# Side-chain replacements in a minibinder against a class II aldolase/adducin domain protein

The target is a class II aldolase/adducin N-terminal domain-containing protein from Thermoplasmatales.

Target sequence: MLYEKERNIVLNACREMLKSNLTVGSWGNISLRTEDGNVVITPSGTNYSKSLPEDMVITDIEGTIIDGKMKPSSERLMHYKIYKNRHDVMAIVHTHSIYSSVLSVTDDRIPPITEDTAMLLGDGVNVSKYALTGTIELADYVVEGLGSNNATIMKNHGAVSVGTDMERAIVTSQVLEKSASIFITAKMLGRVNILPPEDVAKLRGLSENYLKQWKNWK

Starting binder: SEEERERLLYALARANGRISQARGPRDVDRIIEIVRKAAEELARYSPEAAESLLSKGEKYEESGGDSEELKQEVLKALRSIIREVLSQ

Predicted structure:
């Protein structure tokens, strides 16, 4: 099977996304950039809990199908645009998680509220401009909202998280959802304490050690 | 055979991905080697397509790897061939 290892990485990430309650059914999508510069992406309209490695689709970065029987995700243009803009990104996780979705309809950003927010998401997470799903316009807005960061919330839609590998992309997506939940709850209590920029900078420098500790916990 | 078809698709996919990642003239020797290797596998399937691919690769090499347009011609040829092999 062509790219069997990479197909399994994407499939296992889909199962983790469902297990972590980061999406419902077939909503959301995941991709991995291969070492040779191709893309492994989730298929369109498939129940990820029942998916098999052969259901994943191999494309080039322009969307030409190289291998796979299924239609690639309808949101694939967003994935390709991110990979073209960010050479360091090797994995992308797009979610429809509840707390990020609340912020997608209420706020313009998440500030740096906890140490793991600062470690993985730096100075905070932007909410990108709205555009219709599957369009080039949405892909452009997501790239803008993401910037050099590891995540963005997508206005009226969901969220995207990226990483230098799939583990980092998934952990970033989980920390994003946790950060969103905390921020919403703190606002409801009437007060949000934000980390000073100096401490955010120090915490960003510690992120590599945090990821190693997270692997051991799993 | 299906094994030969899969081997060809893998060779073409690797060539497409690695050439797409090339960042400048210093990669030209590596790209041409990738093109030649892919053309060797392709020649068993279509000698004419293999010759066309090699010709485009040689033009790119003659530019010193400094022509994005010639790189895109190589990539377009690879994508077209992948499409044809998939339709078999």
């Amino acid at each position: 099977m062509l790219y069997e290892k990479e197909r399994n990485i994407v499939l296992n990430a889909c199962r983790e996304m469902l297990k972590s309650n980061l999406t419902v059914g077939s909503w959301g999508n995941i991709s991995l950039r291969t070492e040779d510069g191709n893309v492994v992406i989730t298929p369109s309209g498939t129940n990820y809990s029942k998916s098999l490695p052969e259901d994943m689709v191999i494309t080039d970065i322009e969307g030409t199908i190289i291998d796979g029987k299924m239609k690639p995700s309808s949101e694939r243009l967003m994935h390709y645009k991110i990979y073209k803009n960010r050479h360091d990104v090797m994995a992308i996780v797009h979610t429809h998680s509840i707390y990020s979705s609340v912020l997608s309809v209420t706020d313009d950003r998440i500030p740096p509220i906890t140490e793991d927010t600062a470690m993985l998401l730096g100075d905070g997470v932007n909410v990108s401009k709205y555009a219709l799903t599957g369009t080039i316009e949405l892909a452009d807005y997501v790239v803008e909202g993401l910037g050099s960061n590891n995540a963005t919330i997508m206005k009226n839609h969901g969220a995207v998280s990226v990483g230098t590998d799939m583990e980092r992309a998934i952990v970033t997506s989980q920390v994003l959802e946790k950060s969103a939940s905390i921020f919403i709850t703190a606002k409801m209590l009437g007060r949000v304490n934000i980390l000073p920029p100096e401490d955010v900078a120090k915490l960003r420098g510690l992120s590599e050690n945090y990821l190693k500790q997270w692997k051991n916990w799993k | 055979s299906e094994e030969e078809r899969e081997r060809l698709l893998y060779a073409l996919a690797r060539a497409n991905g690695r050439i797409s990642q090339a960042r400048g003239p210093r990669d030209v020797d590596r790209i041409i080697e990738i093109v030649r290797k892919a053309a060797e596998e392709l020649a068993r399937y279509s000698p004419e397509a293999a010759e066309s691919l090699l010709s485009k690769g040689e033009k790119y090499e003659e530019s010193g790897g400094d022509s994005e347009e010639l790189k895109q011609e190589v990539l377009k040829a690879l994508r077209s061939i992948i499409r044809e092999v998939l339709s078999q």

All structures and changes in binding described here are computed, and none is measured.

Variant 1. The starting binder is the template, the best design so far, and receives E to A at position 6 and L to I at 86. The pair is predicted to be affinity-reducing. In the template, E6 on helix 1 grazes target M1 and L2, while L86 on helix 4 rests against target I66. Isoleucine's branched side chain may fit there less well, but the variant has no reliable pose to confirm this.

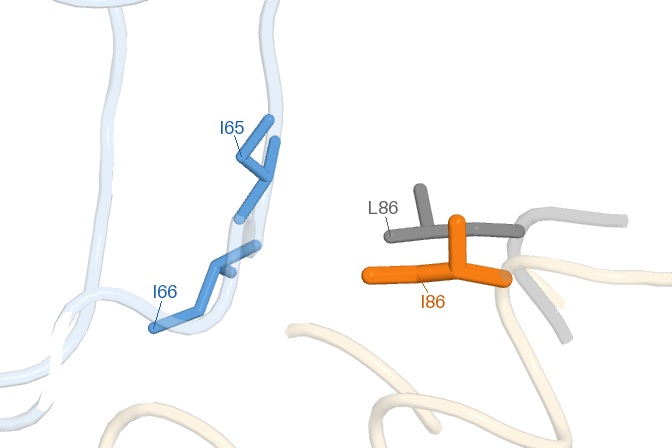
L to I at 86 near target I65 and I66, with the old side chain gray, the new one orange and target residues blue. Dashes in these pictures mark polar contacts in a single prediction; a bond that most other predictions lack is treated as absent in the text.

Variant 2. Replacing G with S at position 17 and Q with K at 21 is predicted to be unfavorable for binding. Both sit on helix 1, where G17 lightly touches target D36, G37 and N38, and Q21 lies against target G37. The new placement is uncertain, though serine may crowd a spot that suits glycine.

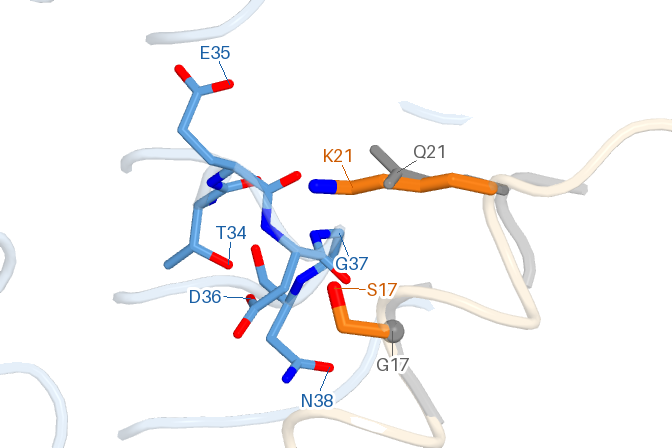
G to S at 17 and Q to K at 21 on the template's pose, near target D36, G37 and N38.

Variant 3. With E to D at position 6 and Q to K at 21, the binder's hold is expected to loosen. Aspartate shortens the reach toward target M1, and lysine brings a charge toward target G37. No dependable pose emerges. K21 recurs from variant 2, making it a suspect without isolating it.

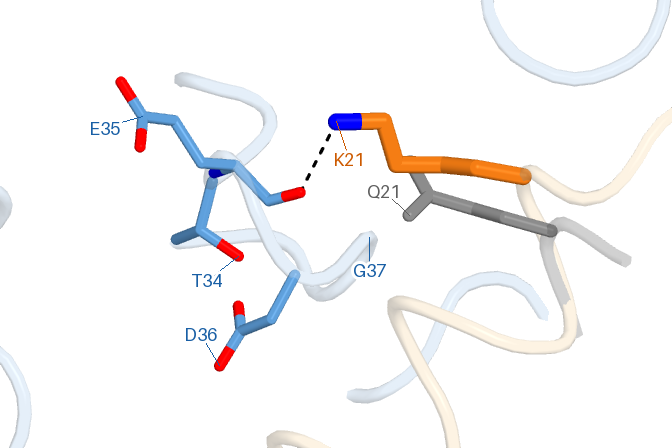
Q to K at 21 beside target D36 and G37.

Variant 4. With A to G at position 13, R to Q at 14 and I to H at 82, predicted affinity falls. Binder A13 hydrogen-bonds through its backbone to target N38, R14 lies against target D36, and both A13 and I82 contact target I66. The replacements plausibly weaken helix 1, charge pairing and nonpolar contact, but the modelled complex is too uncertain to tell.

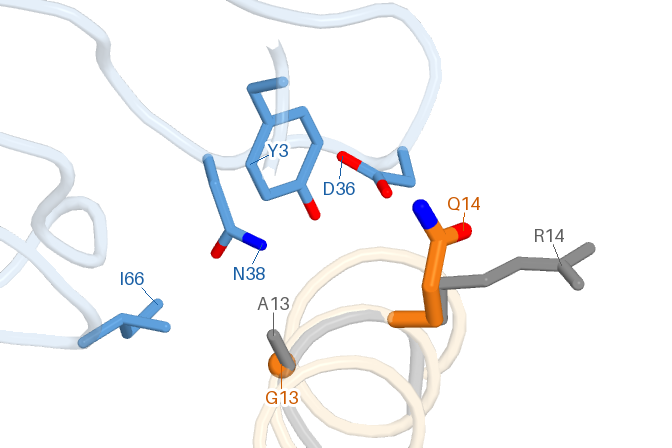
A to G at 13 and R to Q at 14 on the template's pose, near target D36, N38 and I66.

Variant 5. G to S at position 17 with R to E at 18 is classed as affinity-reducing in the prediction. Binder R18 rests on target D36, and their backbones share a hydrogen bond. Glutamate would put like charges together, which may explain why no clear pose forms, although S17 could also contribute.

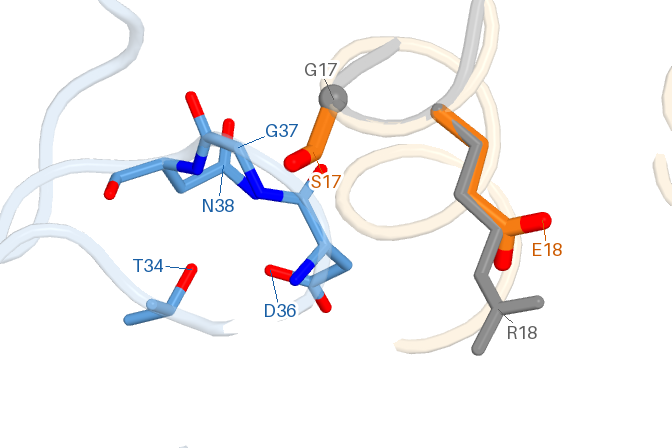
G to S at 17 and R to E at 18 on the template's pose, near target D36 and N38.

Variant 6. The computed effect of L to I at position 9 and R to M at 79 is unfavorable. L9 on helix 1 skims target L2 and I66, and R79 on helix 4 contacts target T64. Methionine removes a positive charge near target D60, a possible cost, though the new contacts are unresolved.

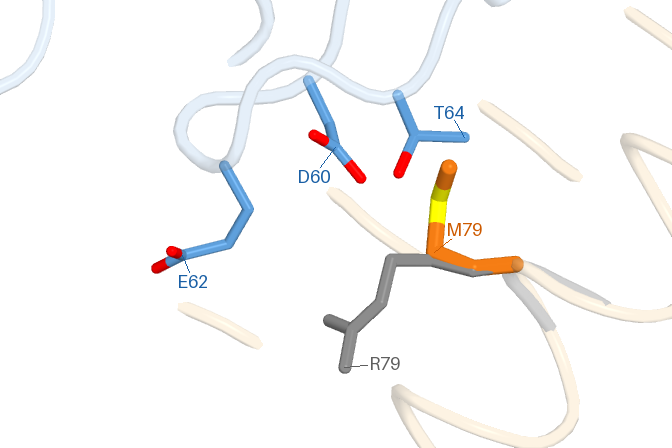
R to M at 79 on the template's pose, near target D60, E62 and T64.

Variant 7. Given E to P at position 6 and R to Q at 23, the modelled hold loosens. Binder E6 only brushes target M1 and L2, as loop residue R23 does target H87. These marginal contacts explain little, and the variant cannot be placed with confidence. Proline may distort helix 1.

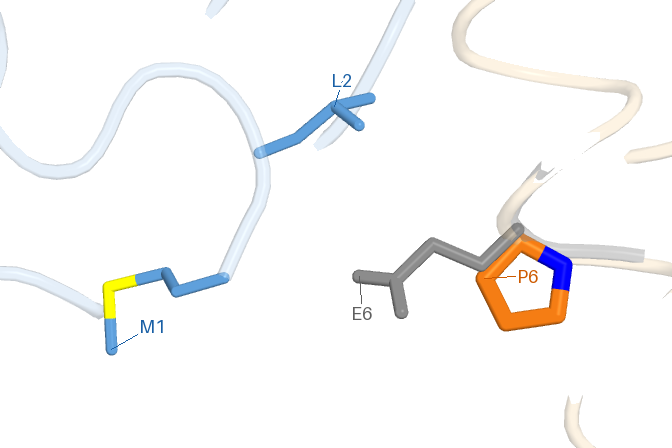
E to P at 6 on the template's pose, near target M1 and L2.

Variant 8. With Q to V at position 21 and L to K at 86, predicted affinity rises. Compact, nonpolar V21 keeps the contact with target G37, while K86 trades contact with target I66 for a salt bridge to target D67. Binder R14 gains a salt bridge to target D36, and I82 leaves target I66. The added charge pairing probably outweighs the lost packing. This variant becomes the template.

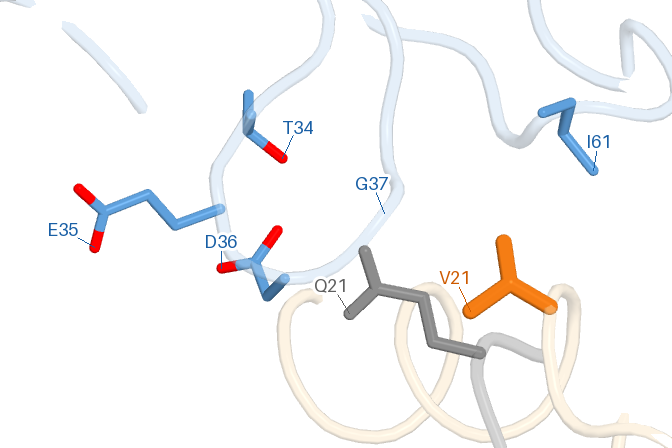
Q to V at 21 near target G37 and I61.

Variant 9. L to Y at position 9 with N to K at 16 is predicted to be strongly affinity-reducing. In the template, L9 grazes target L2, and N16 on helix 1 grazes target N38, D60 and I66. No trustworthy pose results. The bulky ring or the long lysine may overfill the space.

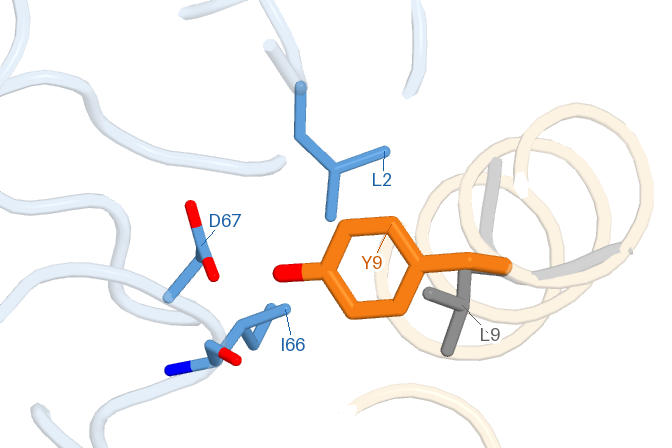
L to Y at 9 on the template's pose, near target L2, I66 and D67.

Variant 10. R to K at position 14, N to H at 16 and K to R at 37 are together predicted to favor binding. Binder K14 stays against target D36 without the salt bridge, and R79 loses one to target D60. However, H16 packs against target D60 and I66, which asparagine only skimmed, and binder A13 gains contact with target L2. Position 37, on helix 2, makes no steady contact before or after. Closer packing may explain the gain, and all three replacements enter the template.

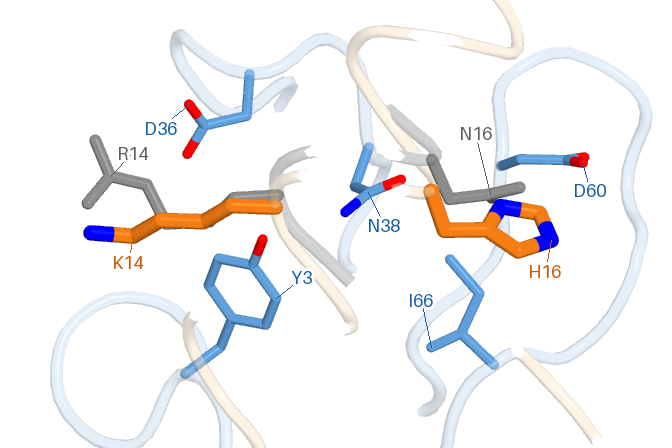
R to K at 14 and N to H at 16 near target D36, D60 and I66.

Variant 11. With A to E at position 13 and K to D at 14, the hold is expected to loosen sharply. Small binder A13 nestles against target L2 and Y3, and K14 lies on target D36. The pose becomes unreliable, plausibly because glutamate crowds a nonpolar patch and aspartate repels target D36.

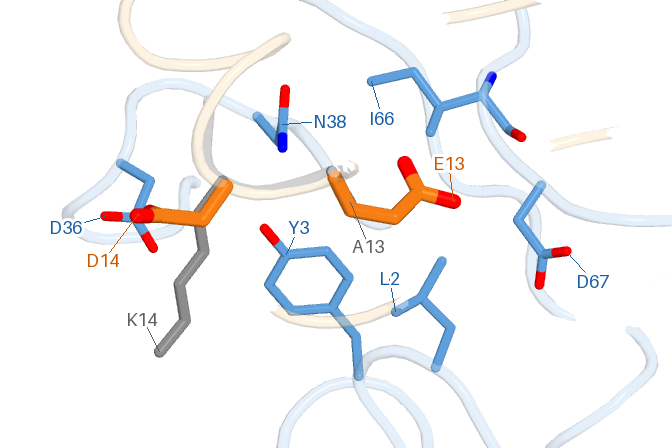
A to E at 13 and K to D at 14 on the template's pose, near target L2, Y3 and D36.

Variant 12. With E to V at position 6, Y to F at 10 and K to L at 14, computed affinity falls steeply. Binder E6 hydrogen-bonds to the backbone of target M1, and Y10 on helix 1 covers target L2 and Y3. Valine cannot make that bond, phenylalanine drops a hydroxyl, and leucine offers target D36 no charge. Without a credible pose, their shares remain unknown.

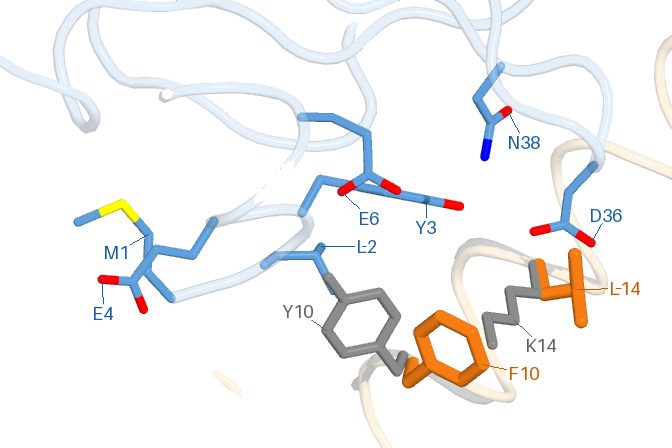
Y to F at 10 and K to L at 14 on the template's pose, near target L2, Y3 and D36.

Variant 13. Y to L at position 10, K to R at 14 and G to R at 17 are predicted to be strongly affinity-reducing. The binder finds no settled position. Earlier templates accommodate R14, so suspicion falls on leucine's fit against target L2 and Y3, or on arginine's bulk where G17 skims target D36, G37 and N38.

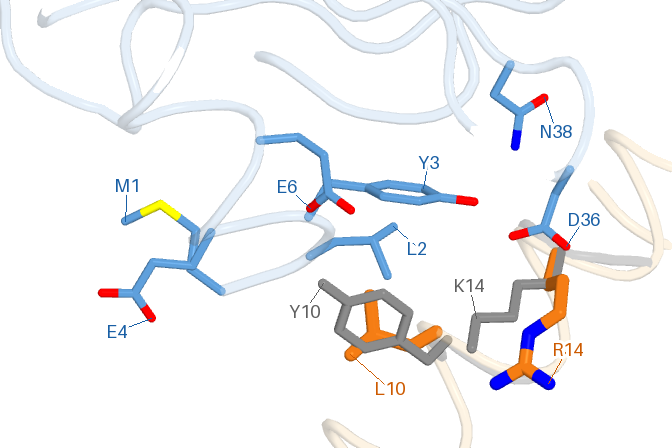
Y to L at 10 and K to R at 14 on the template's pose, near target L2, Y3 and D36.

Variant 14. The predicted effect of Y to M at position 10 and K to R at 14 is strongly favorable. M10 takes over the packing against target L2 and Y3, and R14 restores the salt bridge to target D36. Binder L9 now packs against target L2, and the G17 backbone hydrogen-bonds to target N38. Flexible methionine may let the helix seat better, though neither replacement is tested alone. This is the new template.

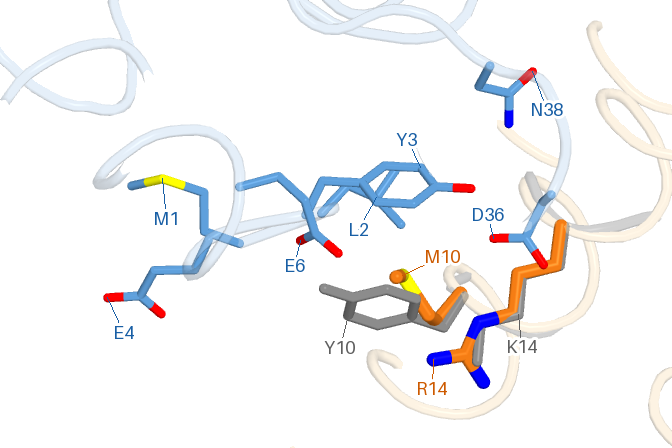
Y to M at 10 and K to R at 14 near target L2, Y3 and D36.

Variant 15. Given R to F at position 14 and S to H at 20, the modelled hold loosens greatly. Phenylalanine cannot keep the salt bridge to target D36, and histidine adds bulk where S20, on helix 1, meets target D60. Either could be responsible, since the resulting pose is uncertain.

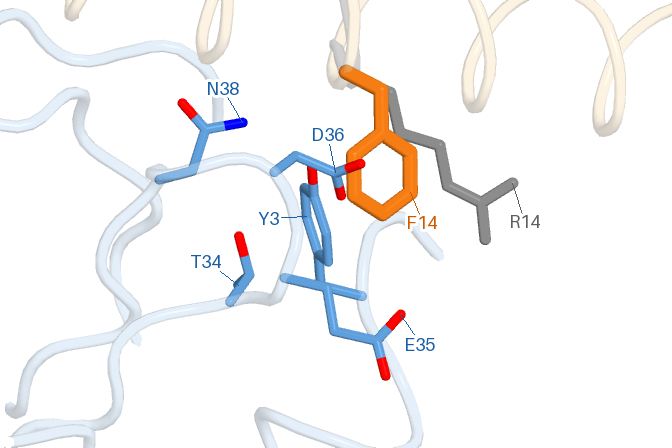
R to F at 14 on the template's pose, near target Y3, D36 and N38.

Variant 16. With L to A at position 9 and R to K at 14, predicted affinity rises. Binder A9 only grazes target L2, A13 loses its packing there, and K14 touches target D36 without a salt bridge. These losses do not explain the gain, but they suggest that this salt bridge is dispensable. The variant becomes the template.

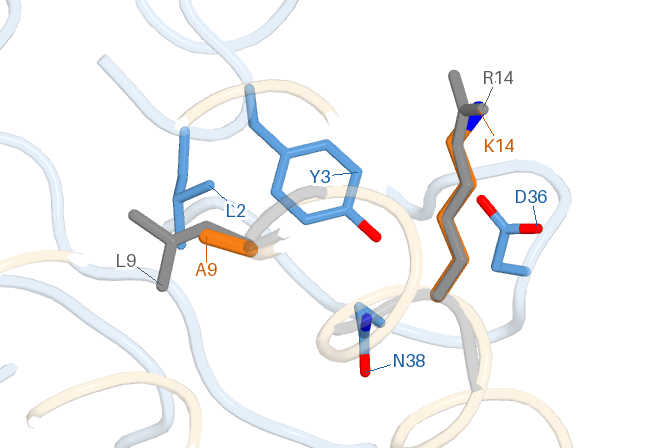
L to A at 9 and R to K at 14 near target L2 and D36.

Variant 17. K to L at position 14 with R to N at 18 is predicted to be strongly affinity-reducing. Both template residues contact target D36, with R18 supplying a salt bridge and a backbone hydrogen bond. Removing both positive charges probably leaves that aspartate without a partner, and no convincing pose remains.

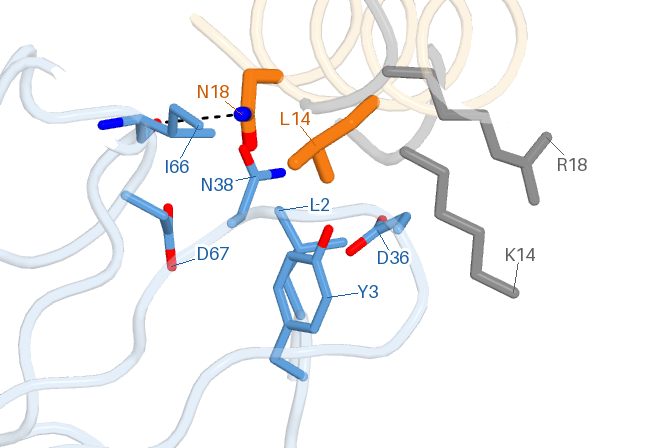
K to L at 14 and R to N at 18 on the template's pose, near target D36 and N38.

Variant 16 is the best design overall, with a confidently modelled interface and far better predicted binding than the start. It carries A9, M10, K14, H16, V21, R37 and K86.

Final binder: SEEERERLAMALAKAHGRISVARGPRDVDRIIEIVRRAAEELARYSPEAAESLLSKGEKYEESGGDSEELKQEVLKALRSIIREVKSQ

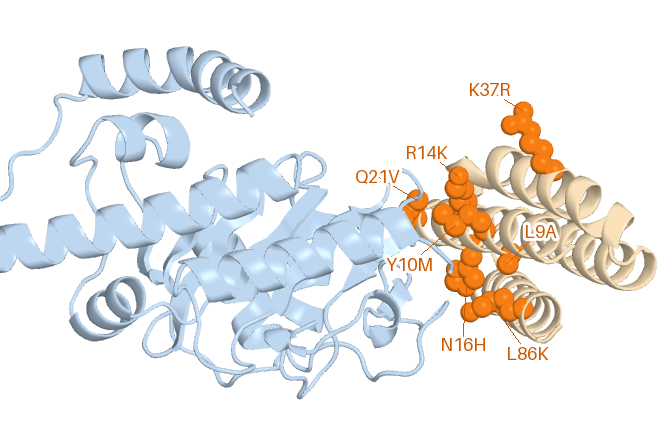
The final complex, with the target pale blue, the binder pale orange and side chains that differ from the start as orange spheres.

The predictions favor an interface carried mainly by helix 1. Target D36 is best met by positive side chains, K or R at binder position 14 and R at 18. Small A13 and G17 appear to leave room for backbone hydrogen bonds to target N38. Flexible, nonpolar M10 covers target L2 and Y3, E6 bonds to the backbone of target M1, and alanine suffices at 9. Binder H16 and S20 meet target D60, H16 also reaches target I66, and compact V21 contacts target G37 and I61. On helix 4, R79 rests on target T64 and K86 pairs with target D67.

The predictions disfavor variants with acidic or uncharged residues at 14 or 18, larger side chains at 13, 17 or 20, tyrosine at 9, lysine at 21, or a replacement for E6. Every variant combines replacements, so these preferences for individual positions remain inferences.